A binder for this site on type III pantothenate kinase had to cope with mixed chemistry. Leucine, methionine and valine side chains lay among acidic and basic ones, across a helix, a strand and several loops. The problem on such a surface is to cover the greasy parts without stripping water from polar groups and leaving them unpartnered.

The target sequence: MILELDCGNSLIKWRVIEGAARSVAGGLAESDDALVEQLTSQQALPVRACRLVSVRSEQETSQLVARLEQLFPVSALVASSGKQLAGVRNGYLDYQRLGLDRWLALVAAHHLAKKACLVIDLGTAVTSDLVAADGVHLGGYICPGMTLMRSQLRTHTRRIRYDDAEARRALASLQPGQATAEAVERGCLLMLRGFVREQYAMACELLGPDCEIFLTGGDAELVRDELAGARIMPDLVFVGLALACPIE

The starting design, a 69-residue minibinder: SEEIARLREEISEYFSMLMEIRRMMLRLAAQSGGSGGSSAEAAELERVRERLRRKYYAAARRYFRALEQ

Structure prediction before any mutation:
């Protein structure tokens, strides 16, 4: 079995797979300590290999690797940046500056689609990347996601206060808000939906109308109805990780 | 390098032209009450869009070749 990790700035996503991609366990952790606690409960699984991708510092990543190698009898493979992978060419001027999670997701999308694709990750930050049919990465966009938009409004204003239940009720409609929770939640969602619609229009114009659309990240459900025919793939980064760090 | 900067500028110019075609197509659709205007005008704009897309890709491929050097 293989342990796979996607180490983001806010959350660590992990899974244990058997064979190519059959998940037998998985979870989300808010810290290294929470992760180790979750994985300790999984030590009965015959994990013999580990691969990970991390957008955190080299020191933070090395510390996590050391803890993982104490839990399981493995030598962890850590994904690194590249100018190309699996027929995809990195479009950044300095390829090392492209977020590694973005790189693996866009490579995975092109590998799965075998044609031009648009990849949108709706996480804490929202990212979008365009890949031509021949594997040329045209570049992409970064903007704040729902989590960042909410937290910044609460941080920089005194009057924006409401609980999670109010937030959920607010998103039942997009009518003009008549309460603070409605105004904030609907405004942020409209920004997210507007961005997604624009990315689709631009992908059609730059790549042609036959491009494949991939959605990933925790907030993908908030925009799925904006994009008919989009593929929601929560594990897209792990598909790319398998290409970057093959085992066997 | 000076070549990479020049290629990025060329790519940016084609992108701007593609966005202008998009605006023209939207105006044409609005004039026809959302039905897309006359088929002759819409067809011509689509042919122009396709030519510009090909030029955009050609410039992008030259850019990637320059990056690999």
């Amino acid at each position: 079995m293989i342990l796979e990790l996607d180490c983001g700035n806010s959350l660590i996503k992990w899974r244990v797979i058997e064979g190519a991609a059959r998940s037998v366990a998985g979870g989300l952790a808010e810290s290294d300590d929470a992760l180790v606690e979750q994985l300790t409960s999984q030590q009965a699984l015959p994990v013999r290999a580990c691969r990970l991708v991390s957008v955190r510092s080299e020191q933070e990543t090395s510390q996590l690797v050391a803890r993982l190698e104490q839990l399981f009898p493995v030598s962890a493979l850590v994904a690194s940046s590249g100018k190309q992978l699996a027929g995809v060419r990195n479009g950044y001027l300095d390829y090392q500056r492209l977020g590694l999670d973005r790189w693996l997701a866009l490579v995975a999308a092109h590998h799965l689609a075998k044609k031009a694709c648009l990849v949108i990750d709706l996480g804490t930050a929202v990212t979008s990347d365009l890949v031509a049919a021949d594997g040329v990465h045209l570049g992409g966009y970064i903007c704040p996601g729902m989590t960042l938009m909410r937290s910044q409004l609460r941080t920089h204003t005194r009057r924006i206060r409401y609980d999670d239940a109010e937030a959920r009720r607010a998103l039942a409609s997009l009518q003009p808000g008549q309460a603070t929770a409605e105004a904030v939640e609907r405004g942020c969602l409209l920004m997210l939906r507007g961005f997604v619609r624009e990315q689709y229009a631009m992908a059609c114009e730059l790549l042609g109308p036959d491009c494949e659309i991939f959605l990933t990240g925790g907030d993908a459900e908030l925009v799925r109805d904006e994009l008919a025919g989009a593929r929601i793939m929560p594990d897209l980064v792990f598909v790319g990780l398998a290409l970057a760090c093959p085992i066997e | 390098s000076e070549e990479i900067a020049r290629l990025r500028e060329e790519i940016s110019e084609y992108f701007s032209m593609l966005m202008e075609i998009r605006r023209m197509m939207l105006r044409l659709a609005a004039q026809s009450g959302g039905s897309g205007g006359s088929s002759a005008e819409a067809a011509e704009l689509e042919r122009v869009r396709e030519r510009l897309r090909r030029k955009y890709y050609a410039a992008a491929r030259r850019y990637f070749r320059a990056l690999e050097q």

All structures and effects described here were computed from models of the binding interface, and none was measured. Each candidate was made from the incumbent, the best design up to that point, and compared with it. The starting design could not be placed on the target with confidence.

The first candidate changed tyrosine 56 to phenylalanine, in the binder's second helix, and predicted affinity was essentially unchanged. With the hydroxyl gone, the ring was modelled against the target's Leu138 and Leu206, a reasonable setting for a nonpolar group. The tyrosine version offered no reliable pose for comparison, and the new contacts brought no clear advantage, so Tyr56 stayed.

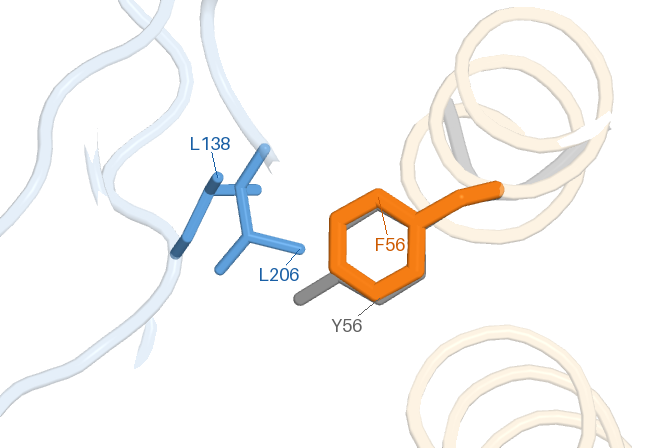
Tyrosine 56 to phenylalanine near the target's Leu138 and Leu206, with the old side chain in gray, the new one in orange and target residues in blue. Throughout, dashed lines are the polar contacts of just the one model drawn; the description keeps to bonds found in a majority of the models.

Methionine 19 to serine, in the first helix, was predicted to diminish binding. Neither version settled into a trustworthy pose, so contacts could not explain the loss. Serine is much smaller and favors helices less than methionine, and either property might have mattered. The substitution was dropped.

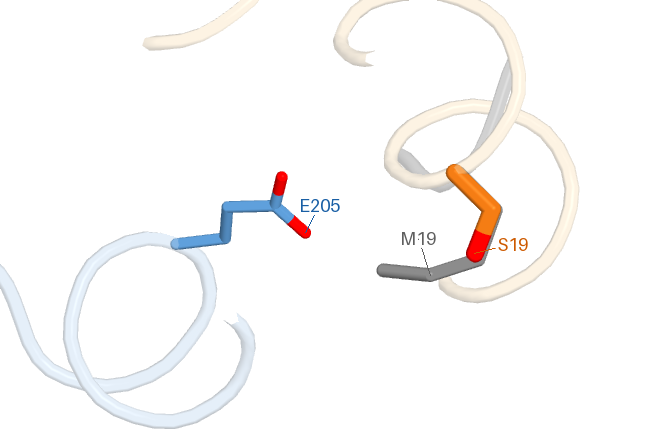
Methionine 19 to serine, shown with the target's Glu205.

With alanine 60 to histidine, in the second helix, predicted affinity was higher. The design now had a credible pose, in which His60 rested against Leu138 on the target's strand. An imidazole ring reaches much farther than a methyl group and presents a flat face to a leucine, which probably helped seat the helix. This candidate became the incumbent.

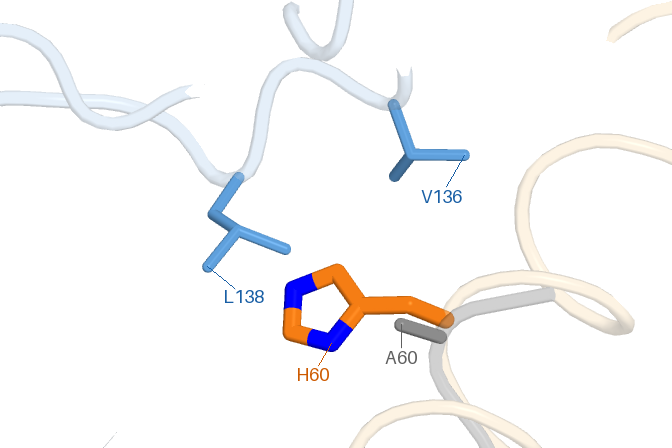
Alanine 60 to histidine, beside the target's Val136 and Leu138.

The candidate carrying phenylalanine 15 to valine, in the first helix, was predicted to bind worse. Phe15 had lain across Met202 and Leu206 on the target's helix, whereas valine reached only Leu206. Elsewhere, the binder's Arg53 gained a hydrogen bond to the Cys204 backbone and contact with Gly208, and Tyr56 met Leu138. These additions apparently could not make up for uncovering the methionine, and Phe15 was kept.

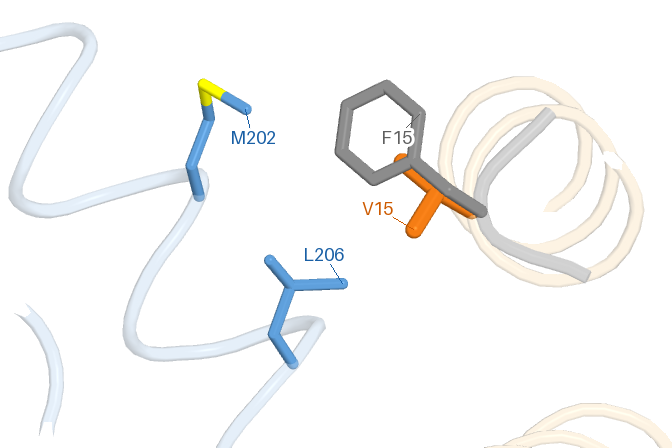
Phenylalanine 15 to valine, with the target's Met202 and Leu206.

Changing methionine 19 to leucine made little difference to predicted binding. Methionine had leaned on the target's Glu205, which leucine only grazed. Meanwhile Glu205 switched salt-bridge partners, from the binder's Arg49 to its Arg22. Taken with the serine result, this suggested that a sizeable, helix-friendly residue mattered more here than close contact with the glutamate. Met19 remained.

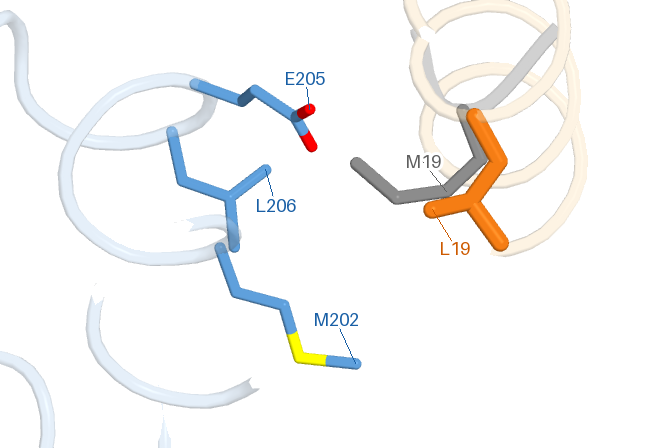
Methionine 19 to leucine, near the target's Met202, Glu205 and Leu206.

Predicted binding was weaker after arginine 8 to lysine, in the first helix. Arg8 had rested on Leu93 in a target loop, and with lysine the complex no longer had a dependable pose. The positive charge was preserved, so charge alone was evidently insufficient, though the uncertain structure left the cause open. The incumbent stood.

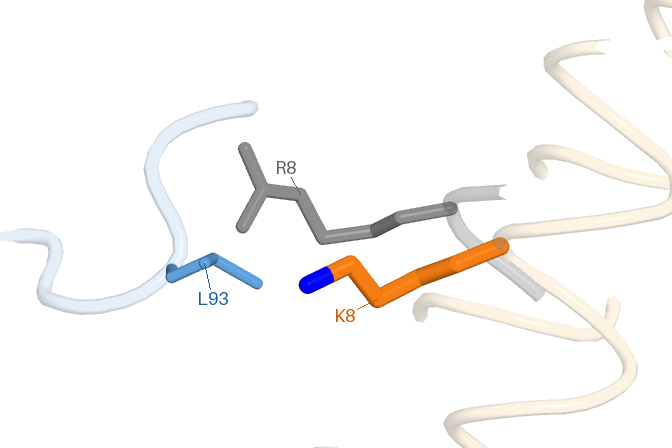
Arginine 8 to lysine, next to the target's Leu93.

Phenylalanine 64 to valine, in the second helix, was predicted to boost binding greatly. The ring had pressed against the target's Arg89, Asn90, Gly91 and Val136, while valine touched just Arg89 and Val136. Other binder residues adjusted: Tyr63 came onto Gly91, Arg61 came onto Asp134, and Tyr57 moved its hydrogen bond from the backbone of Leu206 to that of Leu207. The likely reading was that the ring had propped the helix away from these loops, and a compact nonpolar side chain let it settle. Val64 joined His60 in the incumbent.

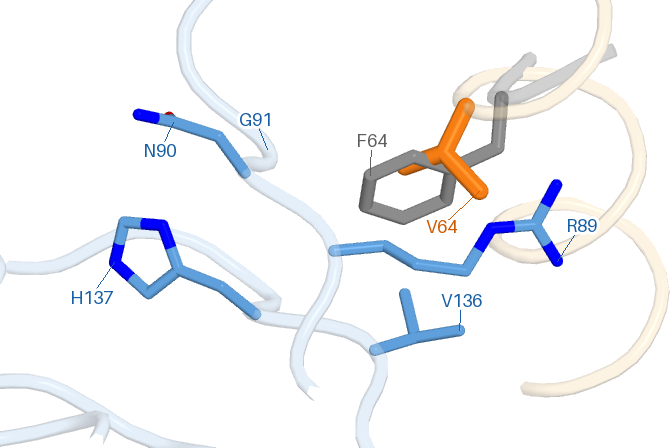
Phenylalanine 64 to valine, among the target's Arg89, Asn90, Gly91, Val136 and His137.

Replacing tyrosine 57 with glutamine, on the same helix, gave stronger predicted binding. Tyrosine had contacted the target's Ala132 and Leu207 and hydrogen bonded to the Leu207 backbone. Glutamine gave up that packing and bonded to the Leu206 backbone instead. Carbonyls at the end of a helix often lack partners, and a slim, flexible amide may have served this one with less crowding than a rigid ring. Gln57 was carried forward.

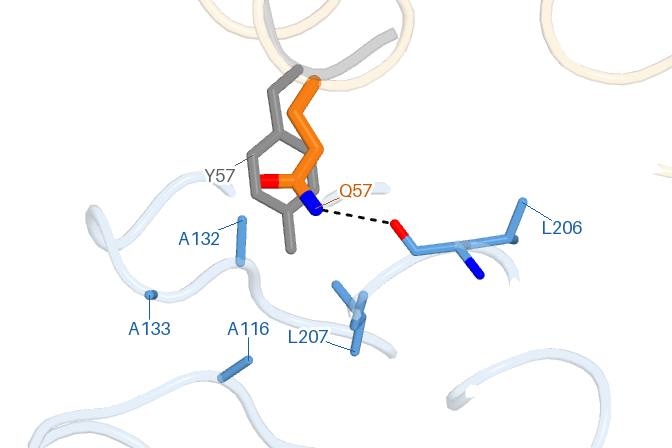
Tyrosine 57 to glutamine, with the target's Ala116, Ala132, Ala133, Leu206 and Leu207.

Glutamate 68 to aspartate, near the end of the second helix, left predicted affinity about level. The shorter acid lost the salt bridge to the target's Arg89 and merely brushed Lys83. Ion pairs at the wet edge of an interface often contribute little, which may have been the case here. Glu68 was retained.

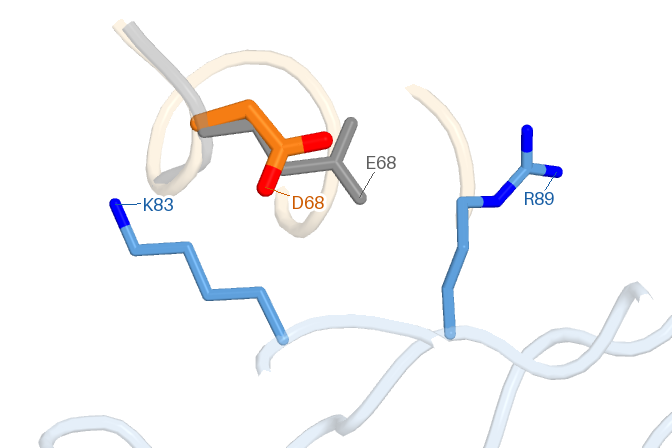
Glutamate 68 to aspartate, shown with the target's Lys83 and Arg89.

For arginine 49 to tyrosine, also in the second helix, predicted affinity was lower. Arginine had both lain against the target's Glu205 and formed a salt bridge with it. Tyrosine kept the contact and hydrogen bonded to that residue's backbone, but the ion pair disappeared, as did the bond from the binder's Arg53 to the Cys204 backbone. A bulky neutral ring may have been an awkward neighbor for the carboxylate, and it was not adopted.

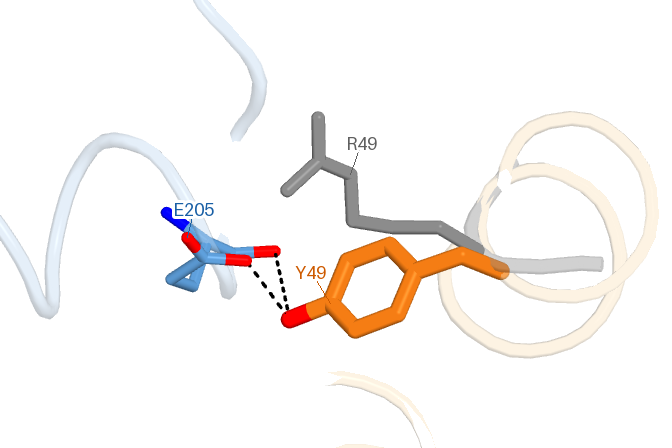
Arginine 49 to tyrosine, beside the target's Glu205.

Swapping arginine 61 to histidine produced a candidate predicted to bind about as well as the incumbent. Arginine's packing and salt bridge with the target's Asp134 gave way to a hydrogen bond with Asp134 and contact with Val136. This looked like an even trade, in which the aspartate still had a polar partner. Arg61 stayed.

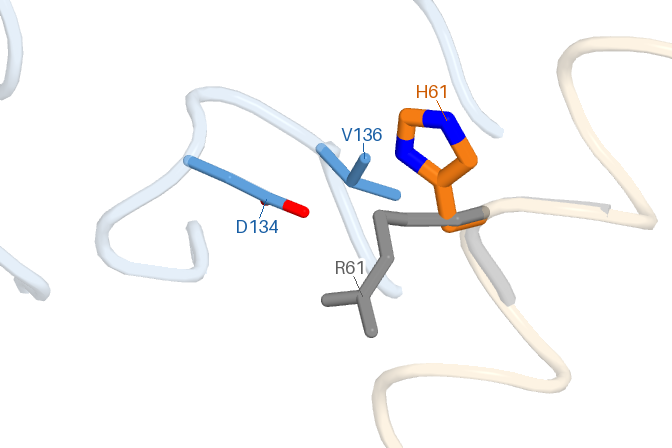
Arginine 61 to histidine, near the target's Asp134 and Val136.

Phenylalanine 15 to valine came up again, now alongside Val64 and Gln57, and again predicted binding was weaker. Valine lost the target's Met202 and this time scarcely reached Leu206. The binder's Tyr56 picked up Leu138, but the gains made on the second helix had apparently not made the ring dispensable, so it was kept.

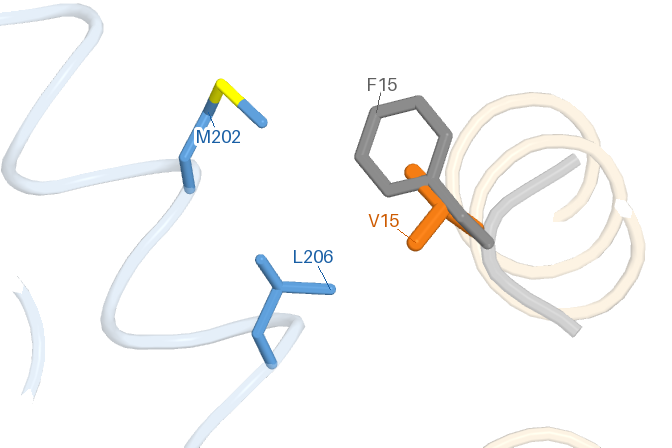
Phenylalanine 15 to valine in the later incumbent, with the target's Met202 and Leu206.

Arginine 49 to glycine had no appreciable effect on predicted affinity. Glycine made no lasting contact with the target, so the Glu205 salt bridge vanished, and the bond from the binder's Arg53 to Cys204 went too. Tyrosine had suffered those same losses, which suggested that its penalty came from the ring's presence more than the arginine's absence. The incumbent was unchanged.

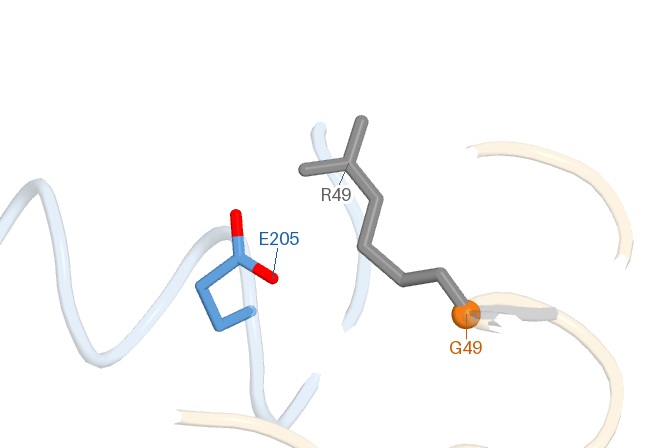
Arginine 49 to glycine, shown with the target's Glu205.

With arginine 8 to glutamine, predicted binding held roughly steady. Glutamine made only glancing contact with the target's Leu93, and the binder's Tyr63 lost its packing on Gly91 and its hydrogen bonds to the Gly91 and Leu93 backbones. The contacts did not explain why this cost so little. Lysine had been tried on an earlier incumbent, so the two were not directly comparable, but a positive charge was apparently not essential. Arg8 remained.

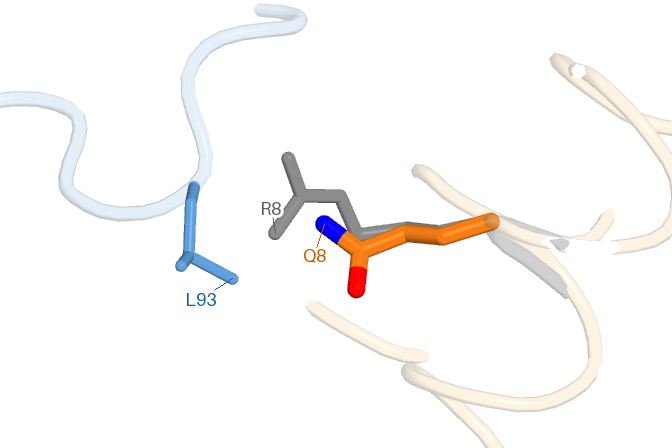
Arginine 8 to glutamine, next to the target's Leu93.

The substitution of phenylalanine 15 to isoleucine was predicted to diminish binding sharply. Isoleucine lost the target's Met202 and hardly met Leu206, and the binder's Tyr63 lost its bond to the Leu93 backbone. New contacts of Met19 with Met202, Tyr56 with Leu138 and His60 with Val136 did not rescue it. As with valine, a beta-branched side chain seemed unable to span the patch, although why isoleucine cost more was unclear. Phe15 was kept.

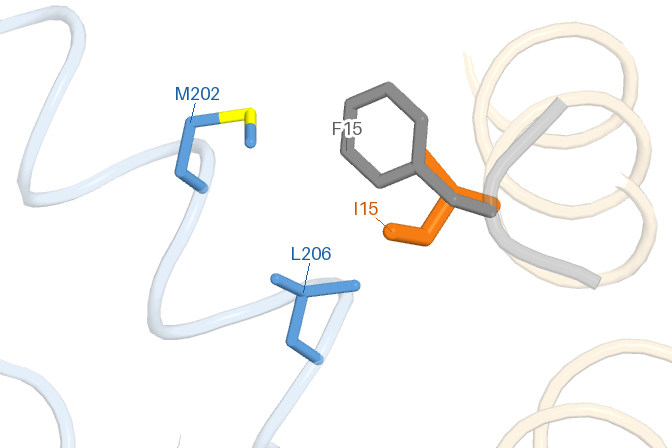
Phenylalanine 15 to isoleucine, with the target's Met202 and Leu206.

When leucine 18 was changed to arginine, in the first helix, the design was predicted to bind worse. Leucine had only skimmed the target's Glu205 and Leu206, whereas arginine lay against Glu205, formed a salt bridge with it and hydrogen bonded to its backbone. The contacts alone would not have suggested a loss. Perhaps another positive charge near the binder's Arg22 and Arg49 was costly, or leucine had helped hold the binder's helices together. Leu18 stayed.

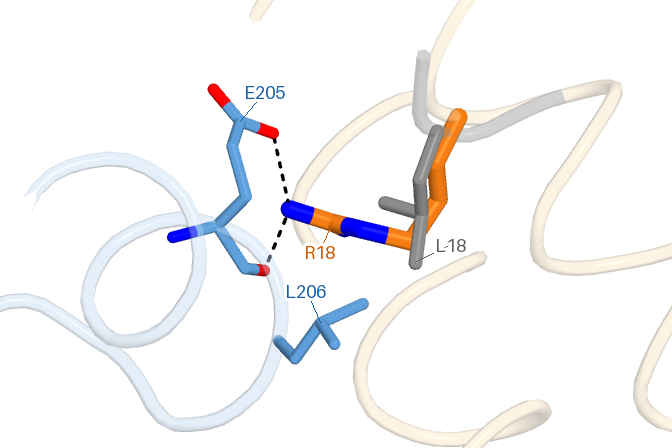
Leucine 18 to arginine, near the target's Glu205 and Leu206.

Arginine 65 to glutamine, in the second helix, gave much the same predicted affinity. Arg65 had sat close to the like-charged Arg89 of the target, and glutamine removed that pairing while staying in faint contact. Water probably screened the repulsion well enough that there was little to gain, and the substitution was not kept.

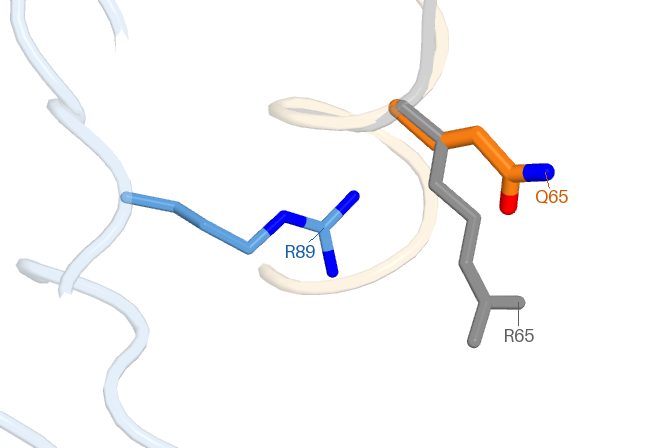
Arginine 65 to glutamine, beside the target's Arg89.

The best design overall combined alanine 60 to histidine, phenylalanine 64 to valine and tyrosine 57 to glutamine. It had a confidently modelled interface and was predicted to bind far better than the start.

Its sequence: SEEIARLREEISEYFSMLMEIRRMMLRLAAQSGGSGGSSAEAAELERVRERLRRKYQAAHRRYVRALEQ

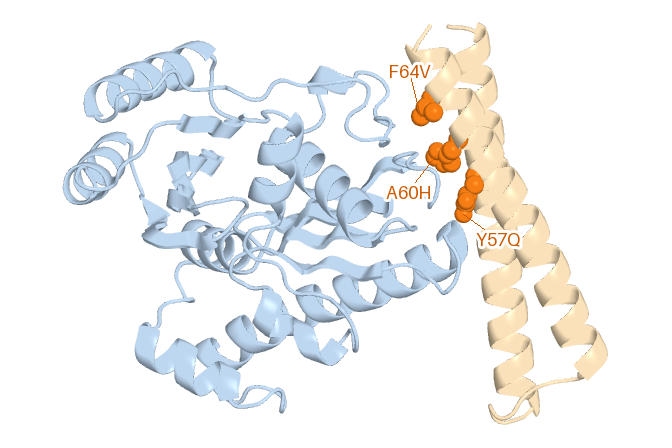
The whole final complex, with the target in pale blue, the binder in pale orange and the side chains that differ from the start as orange spheres.

Overall, the predictions favored a large aromatic at binder position 15 across the target's Met202 and Leu206, histidine over alanine at 60 against Leu138, a compact nonpolar residue at 64 between Arg89 and Val136, and a slim hydrogen-bonding side chain at 57 for the Leu206 backbone. Around these, the binder's Arg53 bonded to the Cys204 and Glu205 backbones, Tyr56 lay on Leu206, and Tyr63 and Leu67 met the loop carrying Gly91 and Leu93, though their individual importance was not established. The salt bridges from binder positions 49, 61 and 68 could each be given up with little predicted cost. The models argued against valine or isoleucine at 15, the original aromatic rings at 57 and 64, tyrosine at 49 and arginine at 18, and, on earlier incumbents, serine at 19 and lysine at 8. They favored covering the target's hydrophobic patches with side chains of the right size over adding charge pairs.